The target is a phosphocarrier protein from Verrucomicrobiota, possibly a single domain of the full protein.

Target sequence: MSIQKELTIRNKMGMHARPAAQFVKRASKYQCDVWVEKDDEPVNGKSIMGLMMLAAGRGETIKIIADGSDAEAAVADLEELVTSGFGDSE

The binder is a nanobody (VHH) of 112 residues, with this starting sequence: EVQLVESGGGLVQAGGSLRLSCVASGINANTDRMAWYRQPPGNERDWVATILDERIVYADSVKGRFTVSRDNAKNTLYLQMNSLEPEDTATYYCWDISNDIWGQGTLVTVSS

Computed backbone of the complex, before any changes:
Amino acid sequence: MSIQKELTIRNKMGMHARPAAQFVKRASKYQCDVWVEKDDEPVNGKSIMGLMMLAAGRGETIKIIADGSDAEAAVADLEELVTSGFGDSE
Amino acid sequence: EVQLVESGGGLVQAGGSLRLSCVASGINANTDRMAWYRQPPGNERDWVATILDERIVYADSVKGRFTVSRDNAKNTLYLQMNSLEPEDTATYYCWDISNDIWGQGTLVTVSS
């Protein structure tokens, strides 16, 4: 089962090391595959290095792509993280 | 540490209902971010439903038949299963997502 969701980065610093680690921690708990795409270039959503390579900044759009039995749950959890700005006060 | 105990499983005929419970205990136990999974005999563990604070998400195969609820005062997560079918036969597990802790499981058998 494949689920896709486009989200906008809201935090001031964007997808830097700490947000990437938070994303990976949540994504890695699910059985499904998780990919994150910016400008049609997908990276492994369970890889901190992969996510940092996106260089996704505030106001930029990313697409979360999940494939597996719990993909819908994974996307719901990760959407909450991204839309909250990764817990950043900005 | 958090421990999870499922109960309420048993033998039921097709079309019947069961209510499963998952009790969370231990320091900082809560039911804020939890899930139900099931493992049919001889198969991999499969997702059933997830609660994330106020949001509940269900697998397509159980939508309309299964309902997740919780009682925060008792640190208990529930799964109400209605209109059961033989393919719902499985060991049902609860999962504490934040702590990455699984329960021991409760067996549900649905006969035709």
């Amino acid at each position: 089962m494949s689920i896709q969701k486009e989200l906008t980065i809201r935090n001031k610093m964007g997808m830097h090391a700490r947000p990437a680690a938070q994303f990976v921690k949540r994504a890695s708990k699910y059985q499904c595959d998780v990919w994150v795409e910016k400008d049609d270039e997908p990276v492994n959503g369970k890889s901190i290095m992969g996510l940092m390579m996106l260089a996704a900044g505030r106001g930029e759009t990313i697409k979360i792509i999940a494939d597996g039995s719990d993909a819908e749950a994974a996307v719901a959890d990760l959407e909450e993280l991204v839309t909250s700005g990764f817990g950043d006060s900005e | 540490e958090v421990q999870l105990v499922e109960s309420g499983g048993g033998l039921v005929q097709a079309g019947g209902s069961l209510r499963l419970s998952c009790v969370a205990s231990g320091i900082n136990a809560n039911t804020d971010r939890m899930a139900w999974y099931r493992q049919p005999p001889g198969n991999e563990r499969d997702w059933v439903a997830t609660i994330l604070d106020e949001r509940i998400v269900y697998a397509d195969s159980v939508k309309g038949r299964f309902t997740v609820s919780r009682d925060n005062a008792k640190n208990t997560l529930y799964l109400q299963m209605n209109s059961l079918e033989p393919e719902d036969t499985a060991t049902y597990y609860c999962w504490d997502i934040s702590n990455d802790i699984w329960g021991q499981g409760t067996l549900v058998t649905v006969s035709s």

The site on the target is largely helical and rich in charge. Its helices contribute basic R26 and K29, acidic E72, D77, E79 and E80, and the small A73 and A76. Loops add Y30, Q31, S69 and D70, and a strand adds M1. Numbering runs sequentially along each chain, without an antibody numbering scheme.

All structures and binding effects described here are computed, and none has been measured. Each design makes one mutation in the nanobody and is compared with the template, meaning the best design so far. The first template is the starting nanobody, which cannot be placed on the target with confidence.

What does R33Y do in CDR1, where the arginine has no reliable contacts to describe?

Prediction: Predicted affinity falls, and the mutation is dropped. The nanobody's placement remains uncertain, so no particular contact explains the loss of ground.

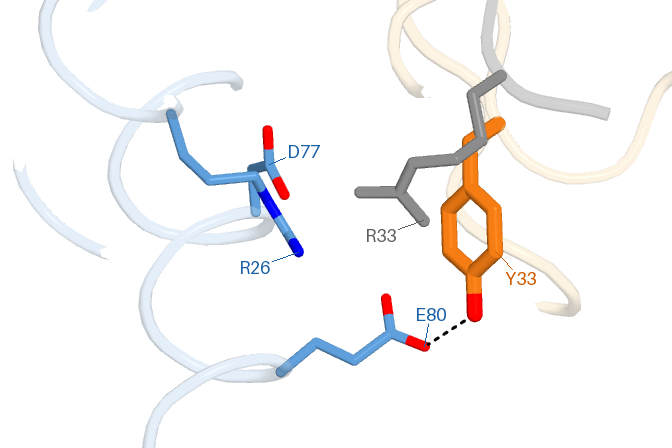
R33Y is shown with target R26, D77 and E80; in the close-ups, the old side chain is gray, the new one orange and the target's residues blue. Each close-up shows one of several predicted models, with close polar atoms joined by dashes; only those that persist from model to model count as bonds in the text.

How does S98L fare in CDR3, where the serine has no established target partner?

Prediction: The mutation is predicted to be harmful and is not kept. Leucine replaces a small polar side chain with a larger hydrophobic one, but with neither complex reliably modelled, the cause is unclear.

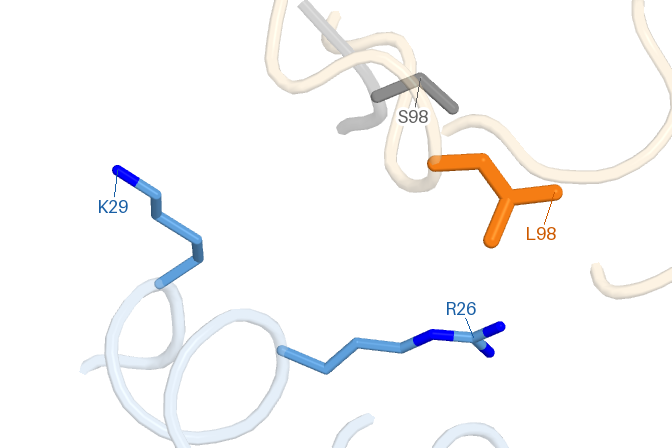
S98L is shown with target R26 and K29.

What follows from R55H in CDR2, where the arginine's contacts are likewise unknown?

Prediction: The design has lower predicted affinity, so R55 stays. There is still no dependable binding position. Histidine is shorter and mostly uncharged at neutral pH, which could be a disadvantage against an acidic surface.

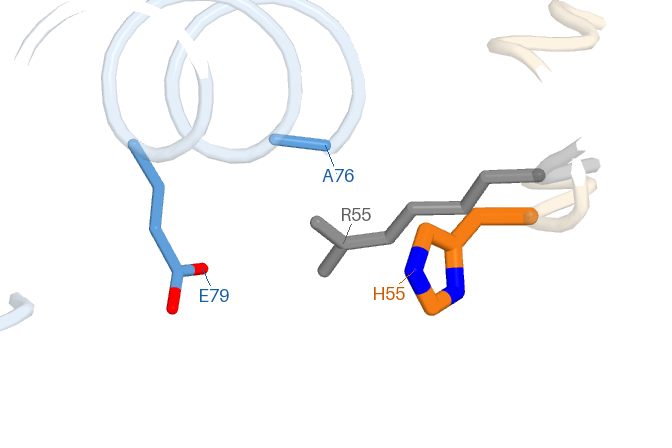
R55H is shown with target A76 and E79.

What is the effect of L52S in CDR2, where the leucine cannot yet be assigned a contact?

Prediction: Predicted affinity drops, and the template is unchanged. Serine gives up most of leucine's hydrophobic surface, though the placement is too uncertain to show whether that is the reason.

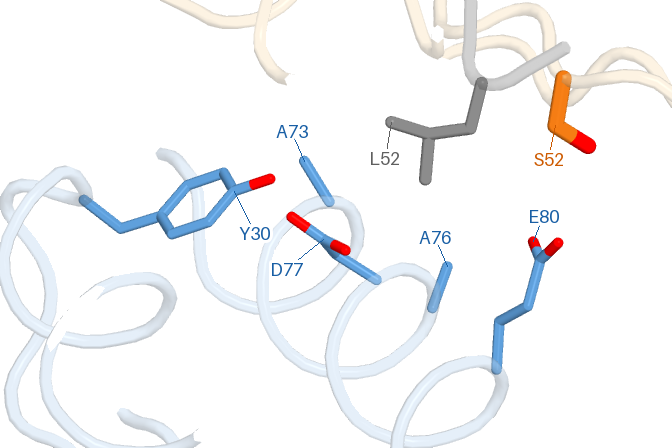
L52S is shown with target Y30, A73, A76, D77 and E80.

How does D53S fare in CDR2, where the aspartate has no known partner on the target?

Prediction: Predicted affinity rises, and this design becomes the template. The nanobody now takes up a credible position, with S53 hydrogen bonding to target E80. An aspartate here would probably be repelled by that glutamate, whereas serine is neutral and its hydroxyl can donate a hydrogen bond.

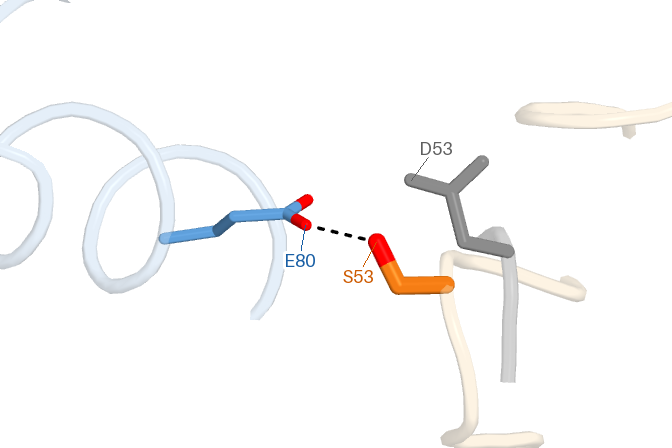
D53S is shown with target E80.

What does L52I do, given that the template's leucine packs against target A76 and D77?

Prediction: Predicted affinity falls sharply, so L52 stays. The model no longer settles on a binding position. Isoleucine is the same size as leucine but branches closer to the backbone, which suggests that shape matters here as well as hydrophobicity.

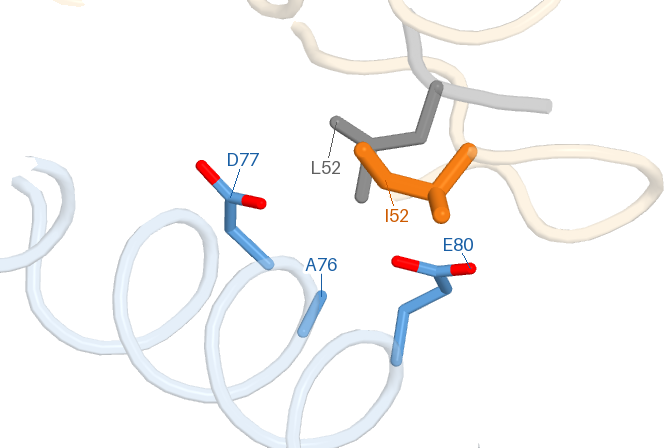
L52I is shown with target A76, D77 and E80.

What happens with R33N, when the arginine forms a salt bridge with target D77 and lies against the similarly charged target R26?

Prediction: The mutation is predicted to be very harmful and is discarded. The complex loses its defined arrangement. Asparagine, like the tyrosine tried earlier, has no positive charge, and the attraction to D77 apparently outweighs any repulsion from R26.

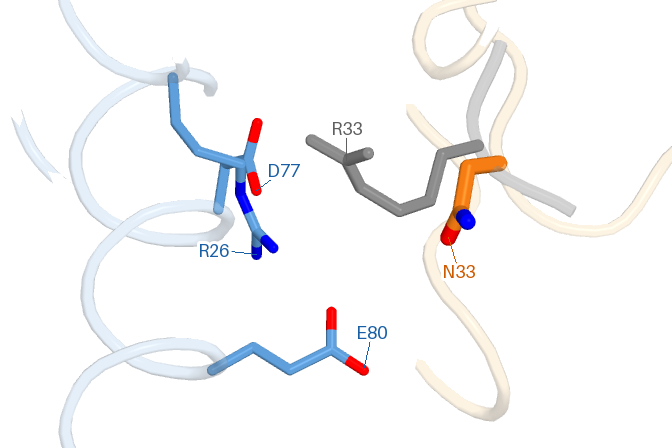
R33N is shown with target R26, D77 and E80.

How does Y58L fare in CDR2, where the tyrosine only grazes target E72?

Prediction: Predicted affinity is about the same, and the template keeps Y58. Leucine also just brushes E72. Elsewhere, nanobody E54 gains a backbone hydrogen bond with target E80, and nanobody K63 a salt bridge with target E72, without a net benefit. Position 58 seems too peripheral for its aromatic ring to matter much.

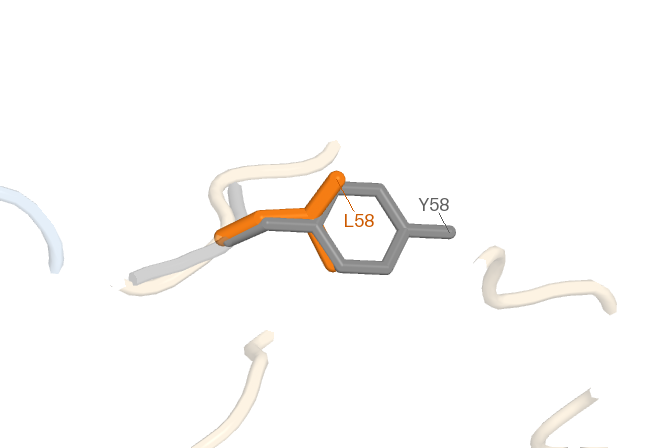
Y58L is shown, with no target residue close enough to be drawn.

What comes of S98D in CDR3, where the serine makes no lasting contact with the target?

Prediction: The mutation is predicted to be helpful and joins D53S in the template. D98 makes only glancing contact with target K29. That lysine gains a backbone hydrogen bond with nanobody I97 and loses its salt bridge with nanobody D100. A negative charge near K29, which the earlier leucine could not supply, may help the loop settle differently, so the benefit looks indirect.

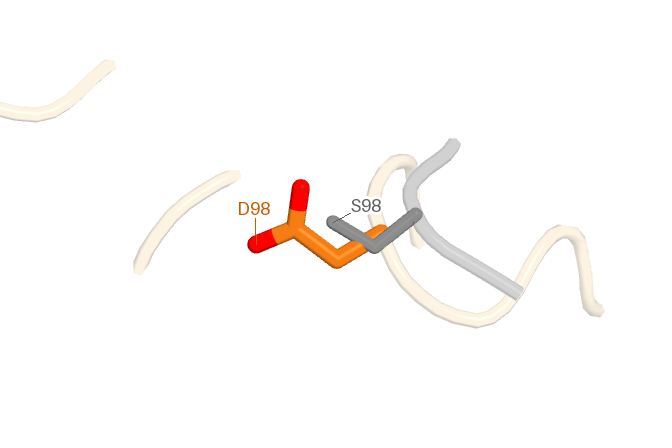
S98D is shown, with no target residue close enough to be drawn.

What is the effect of L52W, replacing the leucine that rests on target A76 and D77?

Prediction: A large fall in predicted affinity leaves the template as it is. No reliable placement remains. Tryptophan is hydrophobic, but its broad, rigid ring system is probably too bulky for the space against the target helix.

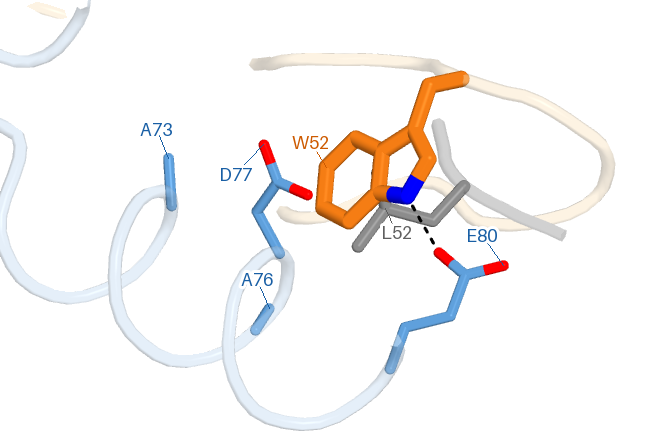
L52W is shown with target A73, A76, D77 and E80.

What does L52Y do at the same position, where leucine contacts target A76 and D77?

Prediction: Predicted affinity again falls steeply, and L52 is retained. The binding position becomes uncertain here too. With smaller, differently branched and aromatic replacements all faring worse, the likeliest reading is that this spot suits leucine's particular size and shape.

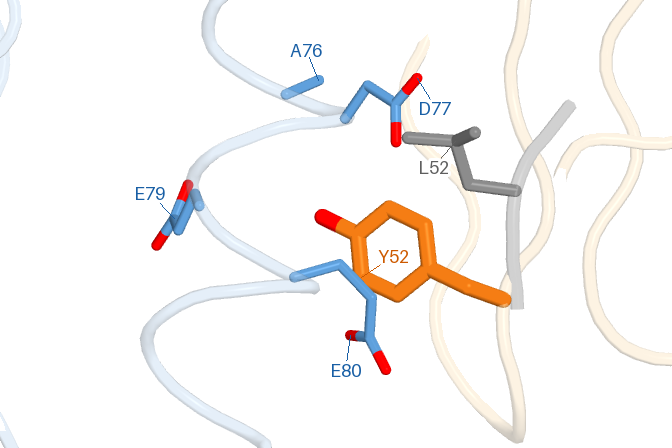
L52Y is shown with target A76, D77, E79 and E80.

How does V57L fare in CDR2, where the valine packs against target A76?

Prediction: The design gains predicted affinity and becomes the template, now carrying D53S + S98D + V57L. L57 lightly touches target E72, A73 and A76, while nanobody L52 gains packing against target E80. The longer side chain may adjust how CDR2 sits on the helix, since its own faint contacts hardly explain the gain.

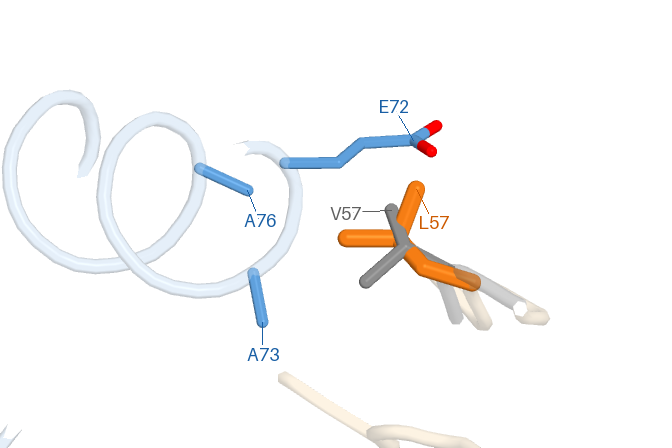
V57L is shown with target E72, A73 and A76.

What does R33Y do in this template, where the arginine forms salt bridges with target D77 and E80 while sitting near target R26?

Prediction: The mutation is predicted to be severely harmful, and R33 stays. The nanobody can no longer be positioned with confidence. Tyrosine can donate a hydrogen bond but cannot form salt bridges, so this result, like the earlier ones at position 33, points to a need for positive charge.

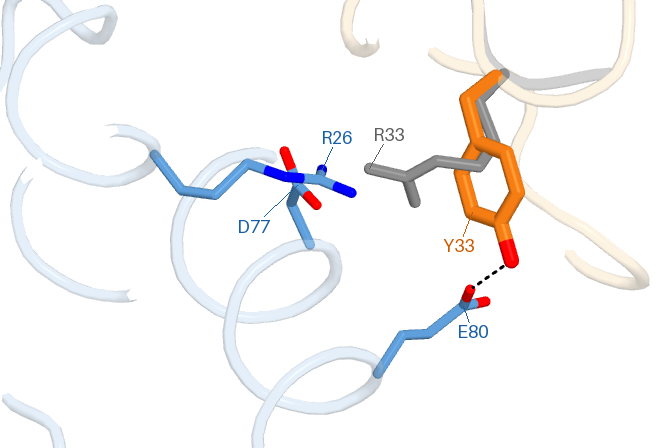
R33Y is shown with target R26, D77 and E80.

What follows from N28G in CDR1, where the asparagine has no persistent target contact?

Prediction: The mutation is predicted to be harmless but brings no clear gain, so it is not carried forward. Glycine makes no steady contact either. The side chain at this position probably contributes little to the interface.

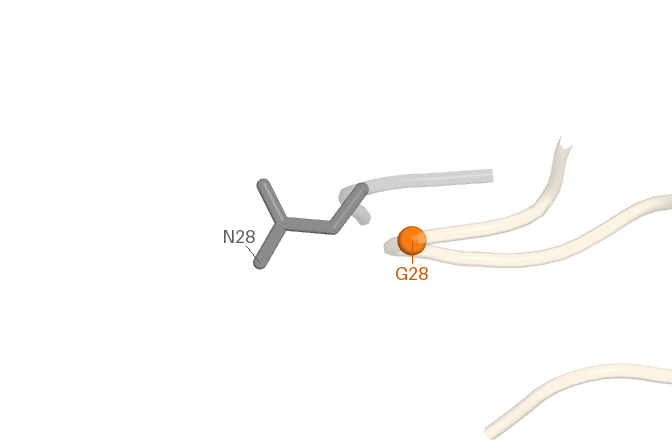
N28G is shown, with no target residue close enough to be drawn.

How does D32N fare in CDR1, where the aspartate also has no steady partner on the target?

Prediction: Predicted affinity falls, and the template keeps D32. Asparagine forms no lasting target contact, so the contacts do not account for the result. The negative charge might help to hold the loop or orient the neighbouring R33.

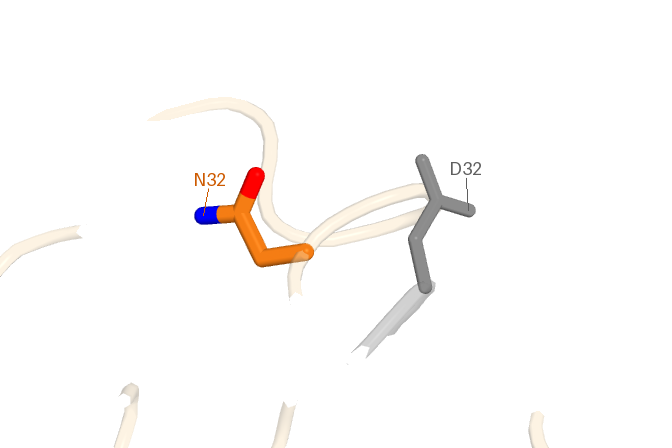
D32N is shown, with no target residue close enough to be drawn.

What is the effect of I97F in CDR3, where the isoleucine shares a backbone hydrogen bond with target K29?

Prediction: Predicted affinity falls a long way, and the mutation is rejected. F97 packs against target Y30 and D77, but the hydrogen bond to K29 is gone, and nanobody S53 loses its hydrogen bonding to target E80. The larger ring may shift the whole nanobody, gaining local packing at the expense of polar contacts elsewhere.

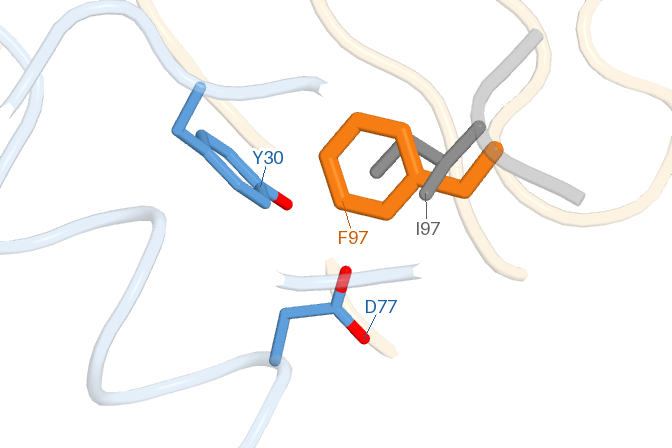
I97F is shown with target Y30 and D77.

The best design overall carries D53S + V57L + S98D. Its predicted affinity is far higher than that of the starting nanobody, and its interface is modelled with moderate confidence.

Final sequence: EVQLVESGGGLVQAGGSLRLSCVASGINANTDRMAWYRQPPGNERDWVATILSERILYADSVKGRFTVSRDNAKNTLYLQMNSLEPEDTATYYCWDIDNDIWGQGTLVTVSS

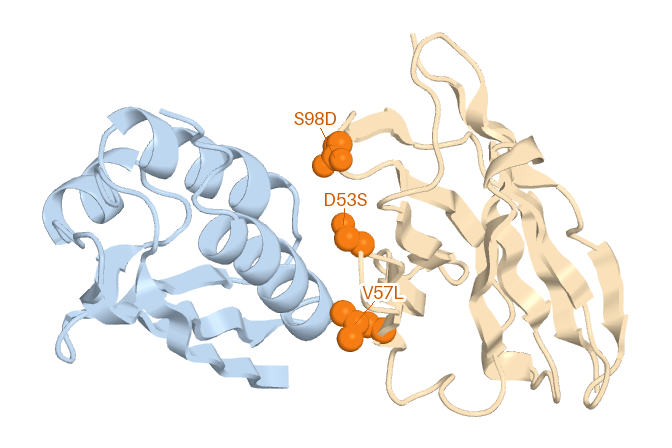
The whole final complex is shown with the target in pale blue, the binder in pale orange and the side chains that differ from the start as orange spheres.

Against the target's acidic helix, the predictions favor positive or neutral side chains that fit closely. Nanobody R33 supplies a positive charge for target D77 and E80, and R55 does the same for target E79. Position 53 is better as a small, neutral hydrogen bond donor to E80 than as an acid. Position 52 needs leucine's shape to pack on target A76 and E80, and leucine is preferred to valine at nearby position 57.

Around target K29, the predictions favor isoleucine at nanobody position 97, with its backbone hydrogen bond, and aspartate at 98. Nanobody W95 packs on target K29 and Y30, and D100 on K29. The framework contributes as well: Y37 hydrogen bonds to and packs on target D70, R45 makes a backbone hydrogen bond with target Q31, and W47 packs on target D70, E72 and A73. These framework residues, along with W95 and D100, are never mutated, so their importance is inferred from contacts alone.

The changes to avoid, according to the predictions, are removing the charge of nanobody R33, R55 or D32, shrinking, rebranching or enlarging L52, and placing phenylalanine at 97 or leucine at 98. Nanobody positions 28 and 58 tolerate the replacements tried, with no clear gain in predicted affinity.